Q: What is the target, and where is its site?

A: It is a bacterial LysR family transcriptional regulator. The site spans a helical face around V110 and F114, and strands at L144 to L147 and L157 to F162. All structures and outcomes here are model predictions, not experimental results.

Q: The target sequence is MVDLRQLRQFIAVAEELHFHKAAARLNMSQPPLTATVRQLEKEIGAKLLERSNRVIQLTPAGRALLTHARLTIEQAELAVATARGAAAGYTGVLQLTYVGSAMYGRLAQVIRTFRRSYPNVKLELKEATTATQVAALREGTSDLAVLLPPLPDDTGLRMSPFDED

The starting minibinder, 66 residues long, is MTEKEKIKKRLLERYGSPENLELVARRSLFQKIVEEIFGKKEGSKFYVVVREDFPDLTDEELEALQ

This is the structural model for those sequences.
């Protein structure tokens, strides 16, 4: 039966495409790692790797497994984070405004992490220009803004870095 | 009164209402995640902007509200 340990080990091999590098990354010896890939191939009934001379590459089955192994690990982590967040007890609405270019950076990761960690807080998102966001902060229709400086008028506002370009 | 209750009472006085305190708590949680993911830096392309009169809650203050 496939388990999360085997999937993590396969992901390392698939990303490194070198068994010794994957084993080093996982702080383990190589023979168990090789055995895991062989066991997965047996259970699936297909090769996951092609070993031609000195080159290791993913087969079509290997690429498909890599995609879904990553999703599986992510969902397992999400389950734990969601349970922990539900226990924390925070509720209500947080109104976030943002400038559109921020979403092409790392804002999406922050939003995903927040929703996992505090599932009972409704995070409401609205794209807006810098000027509109500043007005919304002052009016109370935005609780928190992610934007590009400079502000047209920073009276009564505080800025802190959001490390993303 | 417990230490958590003392902290909560002081925060209610500072922010004027339970609604304001809950708002600042939710906002502070977001800021904490930003810092955990990216760390503190002096320069950045994008900035988080909030009202100055509502300082973020500390970890101890957030814990007291749970």
């Amino acid at each position: 039966m496939v388990d999360l340990r085997q999937l993590r080990q396969f992901i390392a091999v698939a990303e490194e495409l070198h068994f010794h590098k994957a084993a080093a990354r996982l702080n383990m010896s190589q023979p168990p790692l090789t055995a895991t890939v062989r066991q997965l191939e047996k259970e699936i009934g297909a090769k996951l790797l092609e070993r031609s001379n000195r080159v290791i590459q993913l087969t079509p089955a290997g690429r498909a497994l890599l995609t879904h192994a990553r999703l599986t690990i992510e969902q397992a982590e999400l389950a734990v984070a969601t349970a922990r967040g539900a226990a924390a007890g925070y509720t209500g609405v947080l109104q976030l405004t943002y400038v559109g270019s921020a979403m092409y950076g790392r804002l999406a990761q922050v939003i995903r992490t927040f929703r996992r960690s505090y599932p009972n807080v409704k995070l409401e998102l609205k794209e807006a220009t810098t000027a509109t966001q500043v007005a919304a902060l002052r009016e109370g229709t935005s609780d928190l803004a992610v934007l590009l400086p400079p502000l047209p008028d920073d009276t009564g506002l505080r800025m802190s870095p959001f490390d993303e370009d | 009164m417990t230490e958590k209750e003392k902290i909560k009472k002081r925060l209610l006085e500072r922010y004027g209402s339970p609604e304001n305190l809950e708002l600042v708590a939710r906002r502070s949680l977001f800021q904490k995640i930003v810092e955990e993911i990216f760390g503190k830096k002096e320069g950045s392309k994008f900035y988080v902007v909030v009202r100055e009169d509502f300082p973020d809650l500390t970890d101890e203050e957030l814990e007291a509200l749970q």

How do they meet?

A: The binder's second helix lies against the helical face, and its strand pairs with the target's strands. Replacements are always in the binder, and each design is made from, and compared with, the best design so far.

Q: Does replacing I to F at position 33, F to Y at 38, P to W at 55 and D to Y at 56 weaken the predicted interaction?

A: Yes, greatly. Helix residues 33 and 38 keep most contacts, but loop residue 56 loses its salt bridge to target R158, a possible cost.

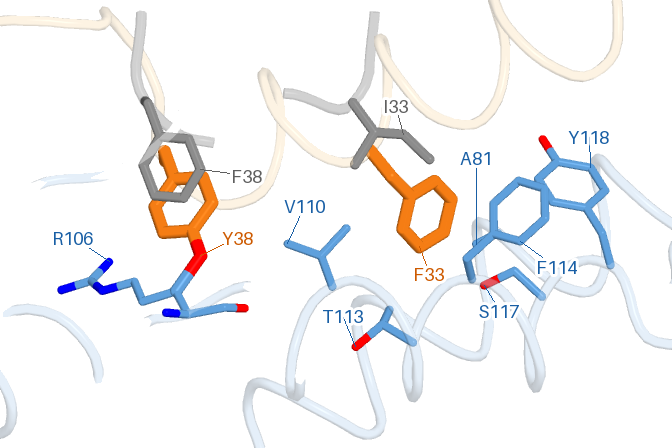
F to Y at 38 and I to F at 33 near target R106 and F114, with old side chains gray, new ones orange and target residues blue. These views use one predicted model apiece and draw its polar contacts as dashes; the description keeps to bonds found in a majority of the models.

Q: Do L to Y at position 29, F to L at 46, E to W at 52 and L to R at 62 leave predicted binding intact?

A: No, they badly impair it. On the strand, leucine reaches less of the target pocket that held F46, missing V99 and S101. Positions 29 and 62 both lose target Y90.

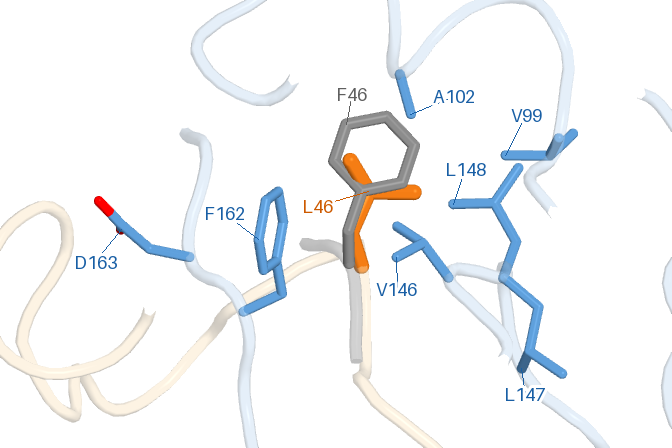
F to L at 46 near target A102, L148 and F162.

Q: Up, down or flat: how do F to A at position 46, V to L at 50, L to E at 62 and E to A at 63 affect predicted binding?

A: Down. Alanine keeps the backbone pairing but nearly empties the pocket, and strand residue 50 stops packing against target L144 and R158. Both losses probably expose nonpolar surface.

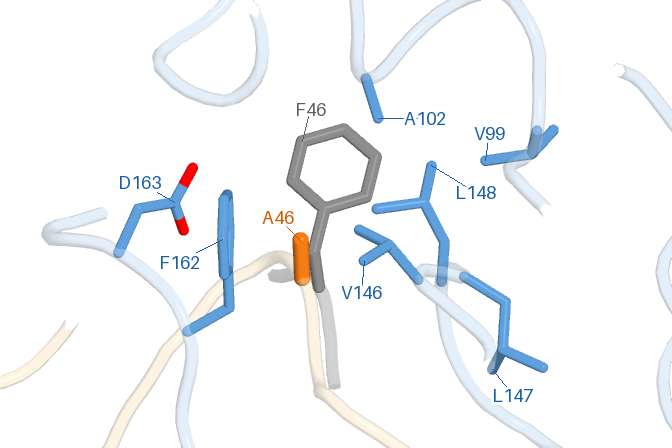
F to A at 46 near target V99, L148 and F162.

Q: In what direction would F to Y at position 46, P to Q at 55, L to A at 62 and L to F at 65 move predicted binding?

A: Sharply downward. Tyrosine adds hydrogen bonds to target S101, and F65, in the last helix, settles against target Y90. The contacts don't explain the drop.

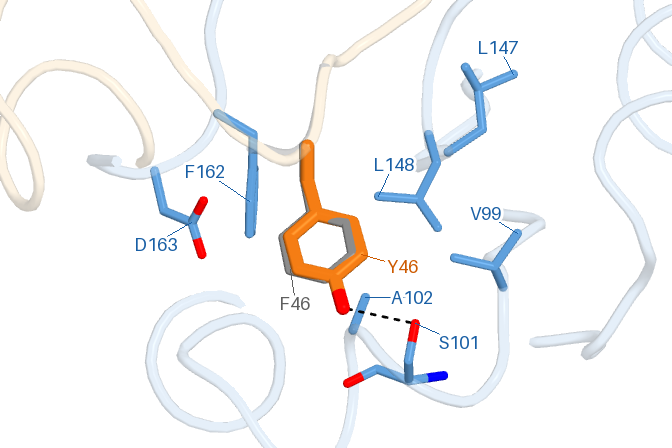
F to Y at 46 near target S101 and A102.

Q: Do F to L at position 38 and E to A at 52 weaken the modelled interaction?

A: No, it is essentially unaffected. Leucine gives up target V110 and D163 but still covers R106 and F162. Loop residue 52 bonds to target G156 through its backbone, which alanine can also do.

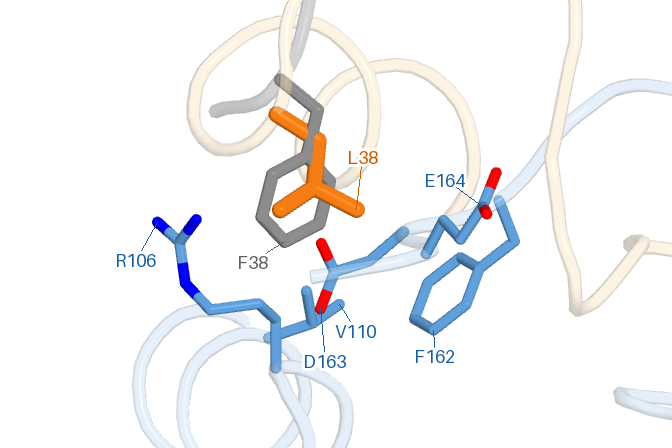
F to L at 38 near target R106 and F162.

Q: Do G to S at position 43 and E to A at 52 leave predicted binding intact?

A: Yes, and they improve it, making this the best design so far. A52 retains the glutamate's contacts, while S43 only grazes target P161. Serine might steady its loop, but the contacts offer no clear reason.

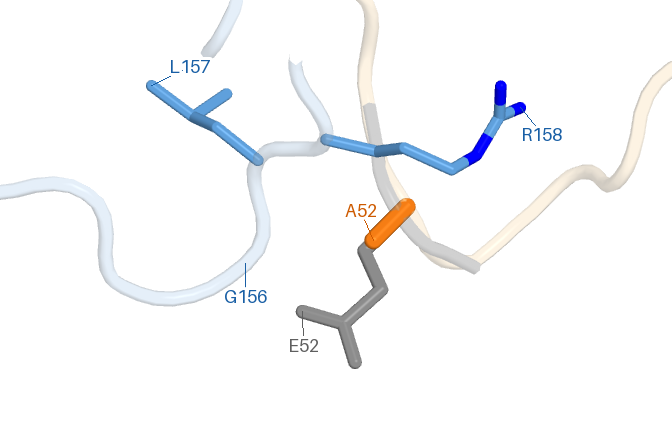
E to A at 52 near target G156 and L157.

Q: Up, down or flat for predicted binding: S to G at position 43 and Y to L at 47?

A: Down. Glycine loses the light touch on target P161. On the strand, leucine trades the tyrosine's packing on target S160 and P161 for L147. Either change could be responsible.

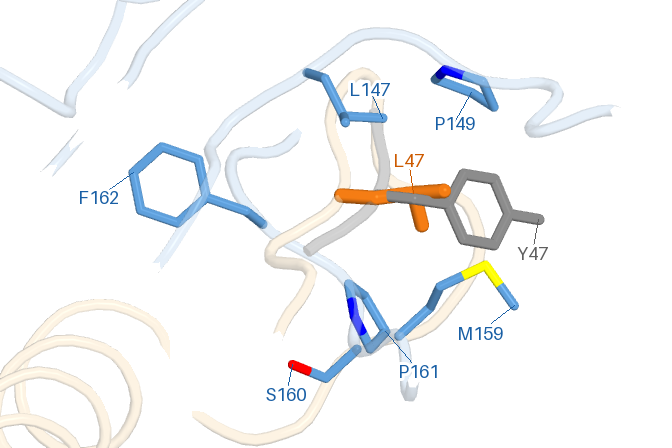
Y to L at 47 near target L147, P149 and M159.

Q: Which way would F to D at position 38, S to M at both 43 and 44, and F to Q at 46 move predicted binding?

A: Far downward, and no reliable bound arrangement emerges. Both phenylalanines had packed against target F162, and polar substitutes plausibly suit that oily surface poorly.

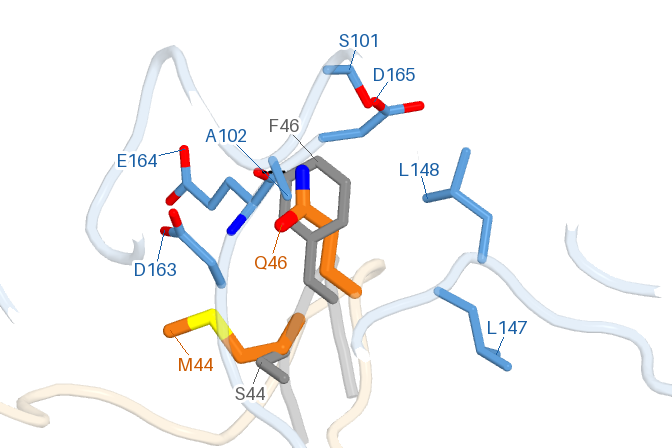
F to Q at 46 and S to M at 44 near target L148 and D163.

Q: Do E to F at position 42 and F to I at 46 weaken the predicted interaction?

A: Yes. Loop residue 42 hardly meets the target either way, while isoleucine loses target V99, S101 and D163. A short, branched side chain probably underfills the pocket.

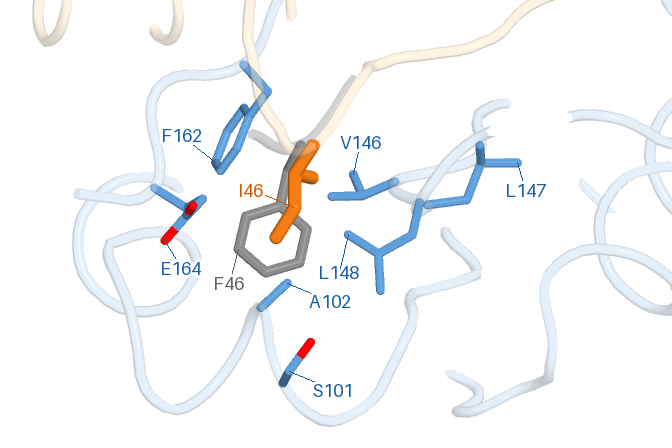
F to I at 46 near target A102, L148 and F162.

Q: Is predicted binding intact after R to I at position 27, I to L at 33, I to F at 37 and R to Y at 51?

A: No, it is impaired. Helix residue 27 no longer puts a positive charge near target R158, and F37 gains contacts. However, 33 loses target Y118 and strand residue 51 leaves target L137, which may outweigh those gains.

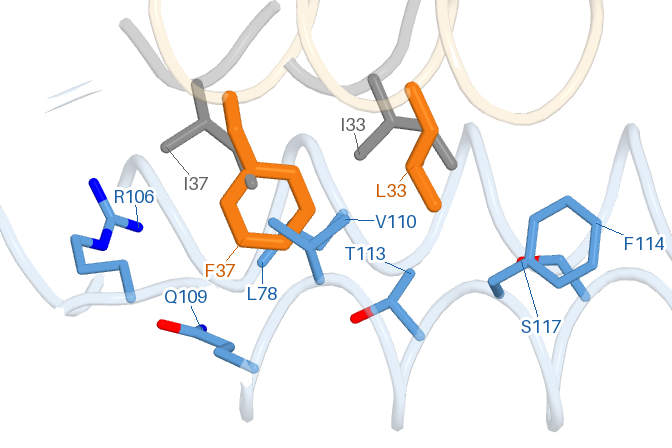
I to F at 37 and I to L at 33 near target V110 and T113.

Q: Up, down or flat for predicted binding: L to D at position 23, F to V at 30, V to I at 49 and D to Y at 56?

A: Far down. Strand residue 49 keeps its contacts, but on the helix, valine cannot span target L96, V110 and F114 as F30 did. Aspartate at 23 loses the like-charged target D143, and the salt bridge from 56 disappears.

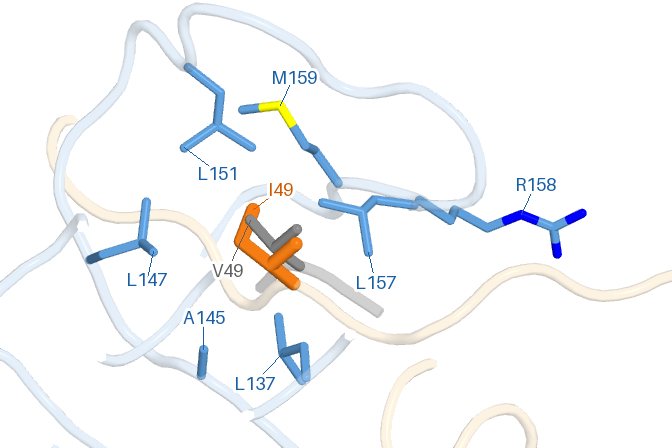
V to I at 49 near target L137, L147 and M159.

Q: In what direction would L to R at position 23, F to L at 38, S to G at 44 and Y to L at 47 move predicted binding?

A: Upward, so this becomes the best design so far. Arginine turns simple packing on target D143 into a salt bridge and bonds to the target's G140 backbone. G44 bonds to target D165 instead of F162, while both leucines sit as in earlier designs. The charge pairing is a plausible contributor, though no design isolates it.

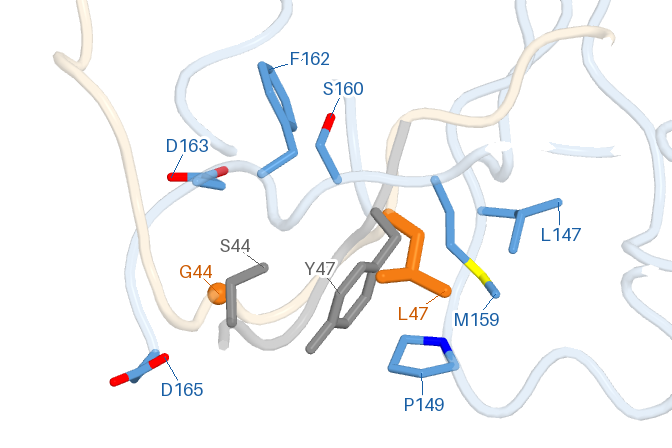
Y to L at 47 and S to G at 44 near target M159 and D165.

Q: Do R to I at position 27, I to D at 37, S to G at 43 and F to Y at 46 weaken the modelled interaction?

A: Yes. D37 gains a salt bridge to target R106 but loses Q109 and T113, and sets a charge against nonpolar V110. Position 27 leaves target L144, and 43 loses the hydrogen bond it had acquired with target D165. Tyrosine's added bonds apparently don't compensate.

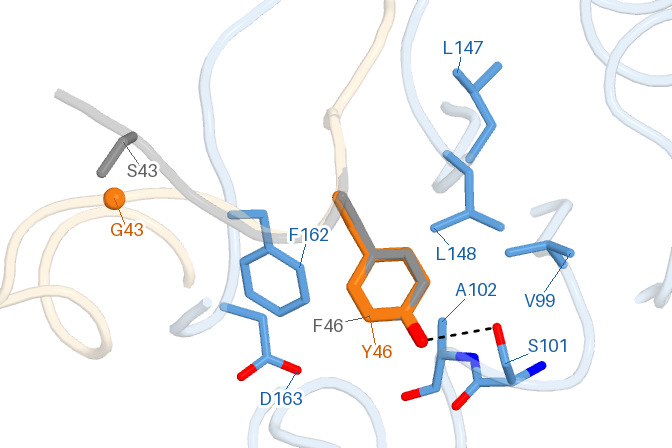
F to Y at 46 and S to G at 43 near target S101 and D163.

Q: Do K to L at position 41, G to W at 44, K to I at 45 and L to D at 47 leave predicted binding intact?

A: Yes, essentially untouched. The loop exchanges a salt bridge to target E164 and a hydrogen bond to D165 for packing along P161 to D165, perhaps an even trade. D47 preserves the backbone pairing with target L147.

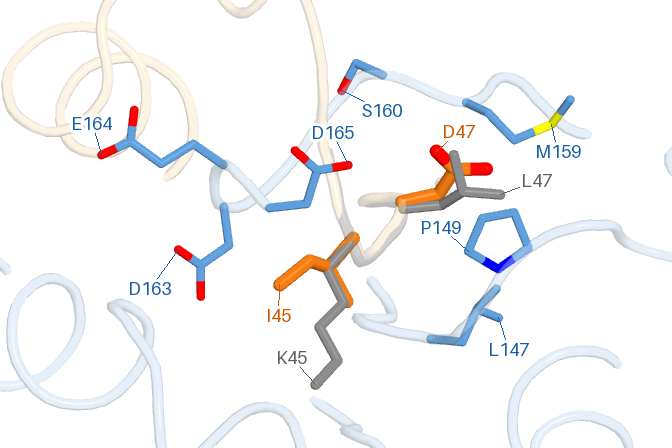
L to D at 47 and K to I at 45 near target M159 and E164.

Q: Up, down or flat for predicted binding: R to K at position 26, L to N at 29, I to V at 33 and F to Y at 46?

A: Down. Lysine keeps the charge but loses arginine's hydrogen bonds to the target backbone at T91 and V93. The helix also gives up packing on target Y90 at 29 and Y118 at 33, while tyrosine again bonds to target S101.

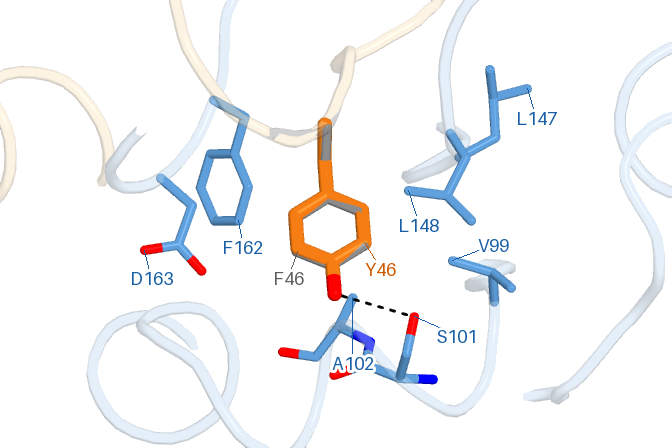
F to Y at 46 near target S101, A102 and F162.

Q: Which way would L to F at position 29 and Q to R at 66 move predicted binding?

A: Downward. F29 retains target Y118 but loses Y90, and the terminal residue leaves target A88 and Y90. Uncovering Y90 is a likely cost.

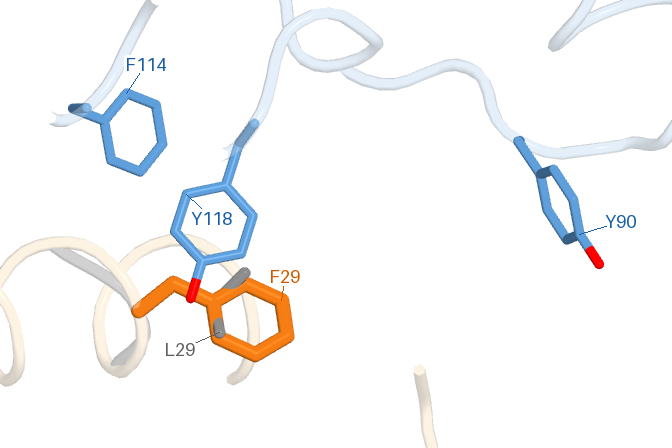
L to F at 29 near target Y90 and Y118.

Q: Which design is best overall?

A: The one carrying L to R at 23, F to L at 38, G to S at 43, S to G at 44, Y to L at 47 and E to A at 52. It is predicted to bind better than the start, with a confidently modelled interface.

Its sequence is MTEKEKIKKRLLERYGSPENLERVARRSLFQKIVEEILGKKESGKFLVVVRADFPDLTDEELEALQ

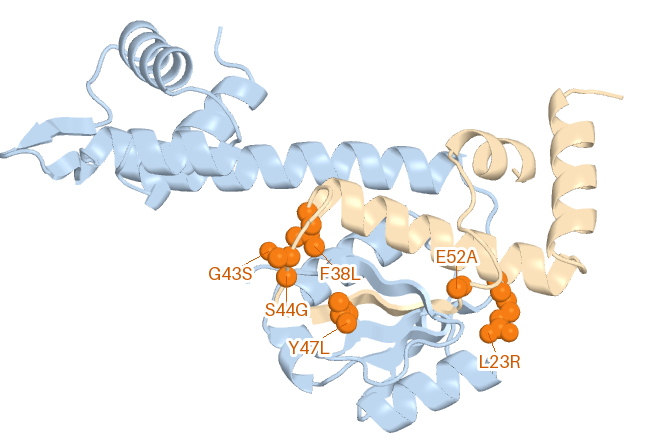
The final complex, with the target pale blue, the binder pale orange and side chains that differ from the start as orange spheres.

Q: What does this target want from a binder?

A: The predictions favor a nonpolar helix face and a backbone-paired strand. On the binder's helix, that means a large ring at 30 and aliphatic side chains at 29, 33 and 37, with leucine sufficient at 38. On the strand, it means phenylalanine at 46 and valines at 48 to 50. Around that core, they favor R23 by target D143, R26 against the target backbone, D56 by target R158 and serine at 43. Positions 47 and 52 appear more tolerant.

Replacements come in groups, so individual blame is uncertain, but the predictions argue against shrinking 30, adding acids at 37 or 38, or uncovering target Y90. Every design that replaces F46 fares worse, even when tyrosine adds hydrogen bonds.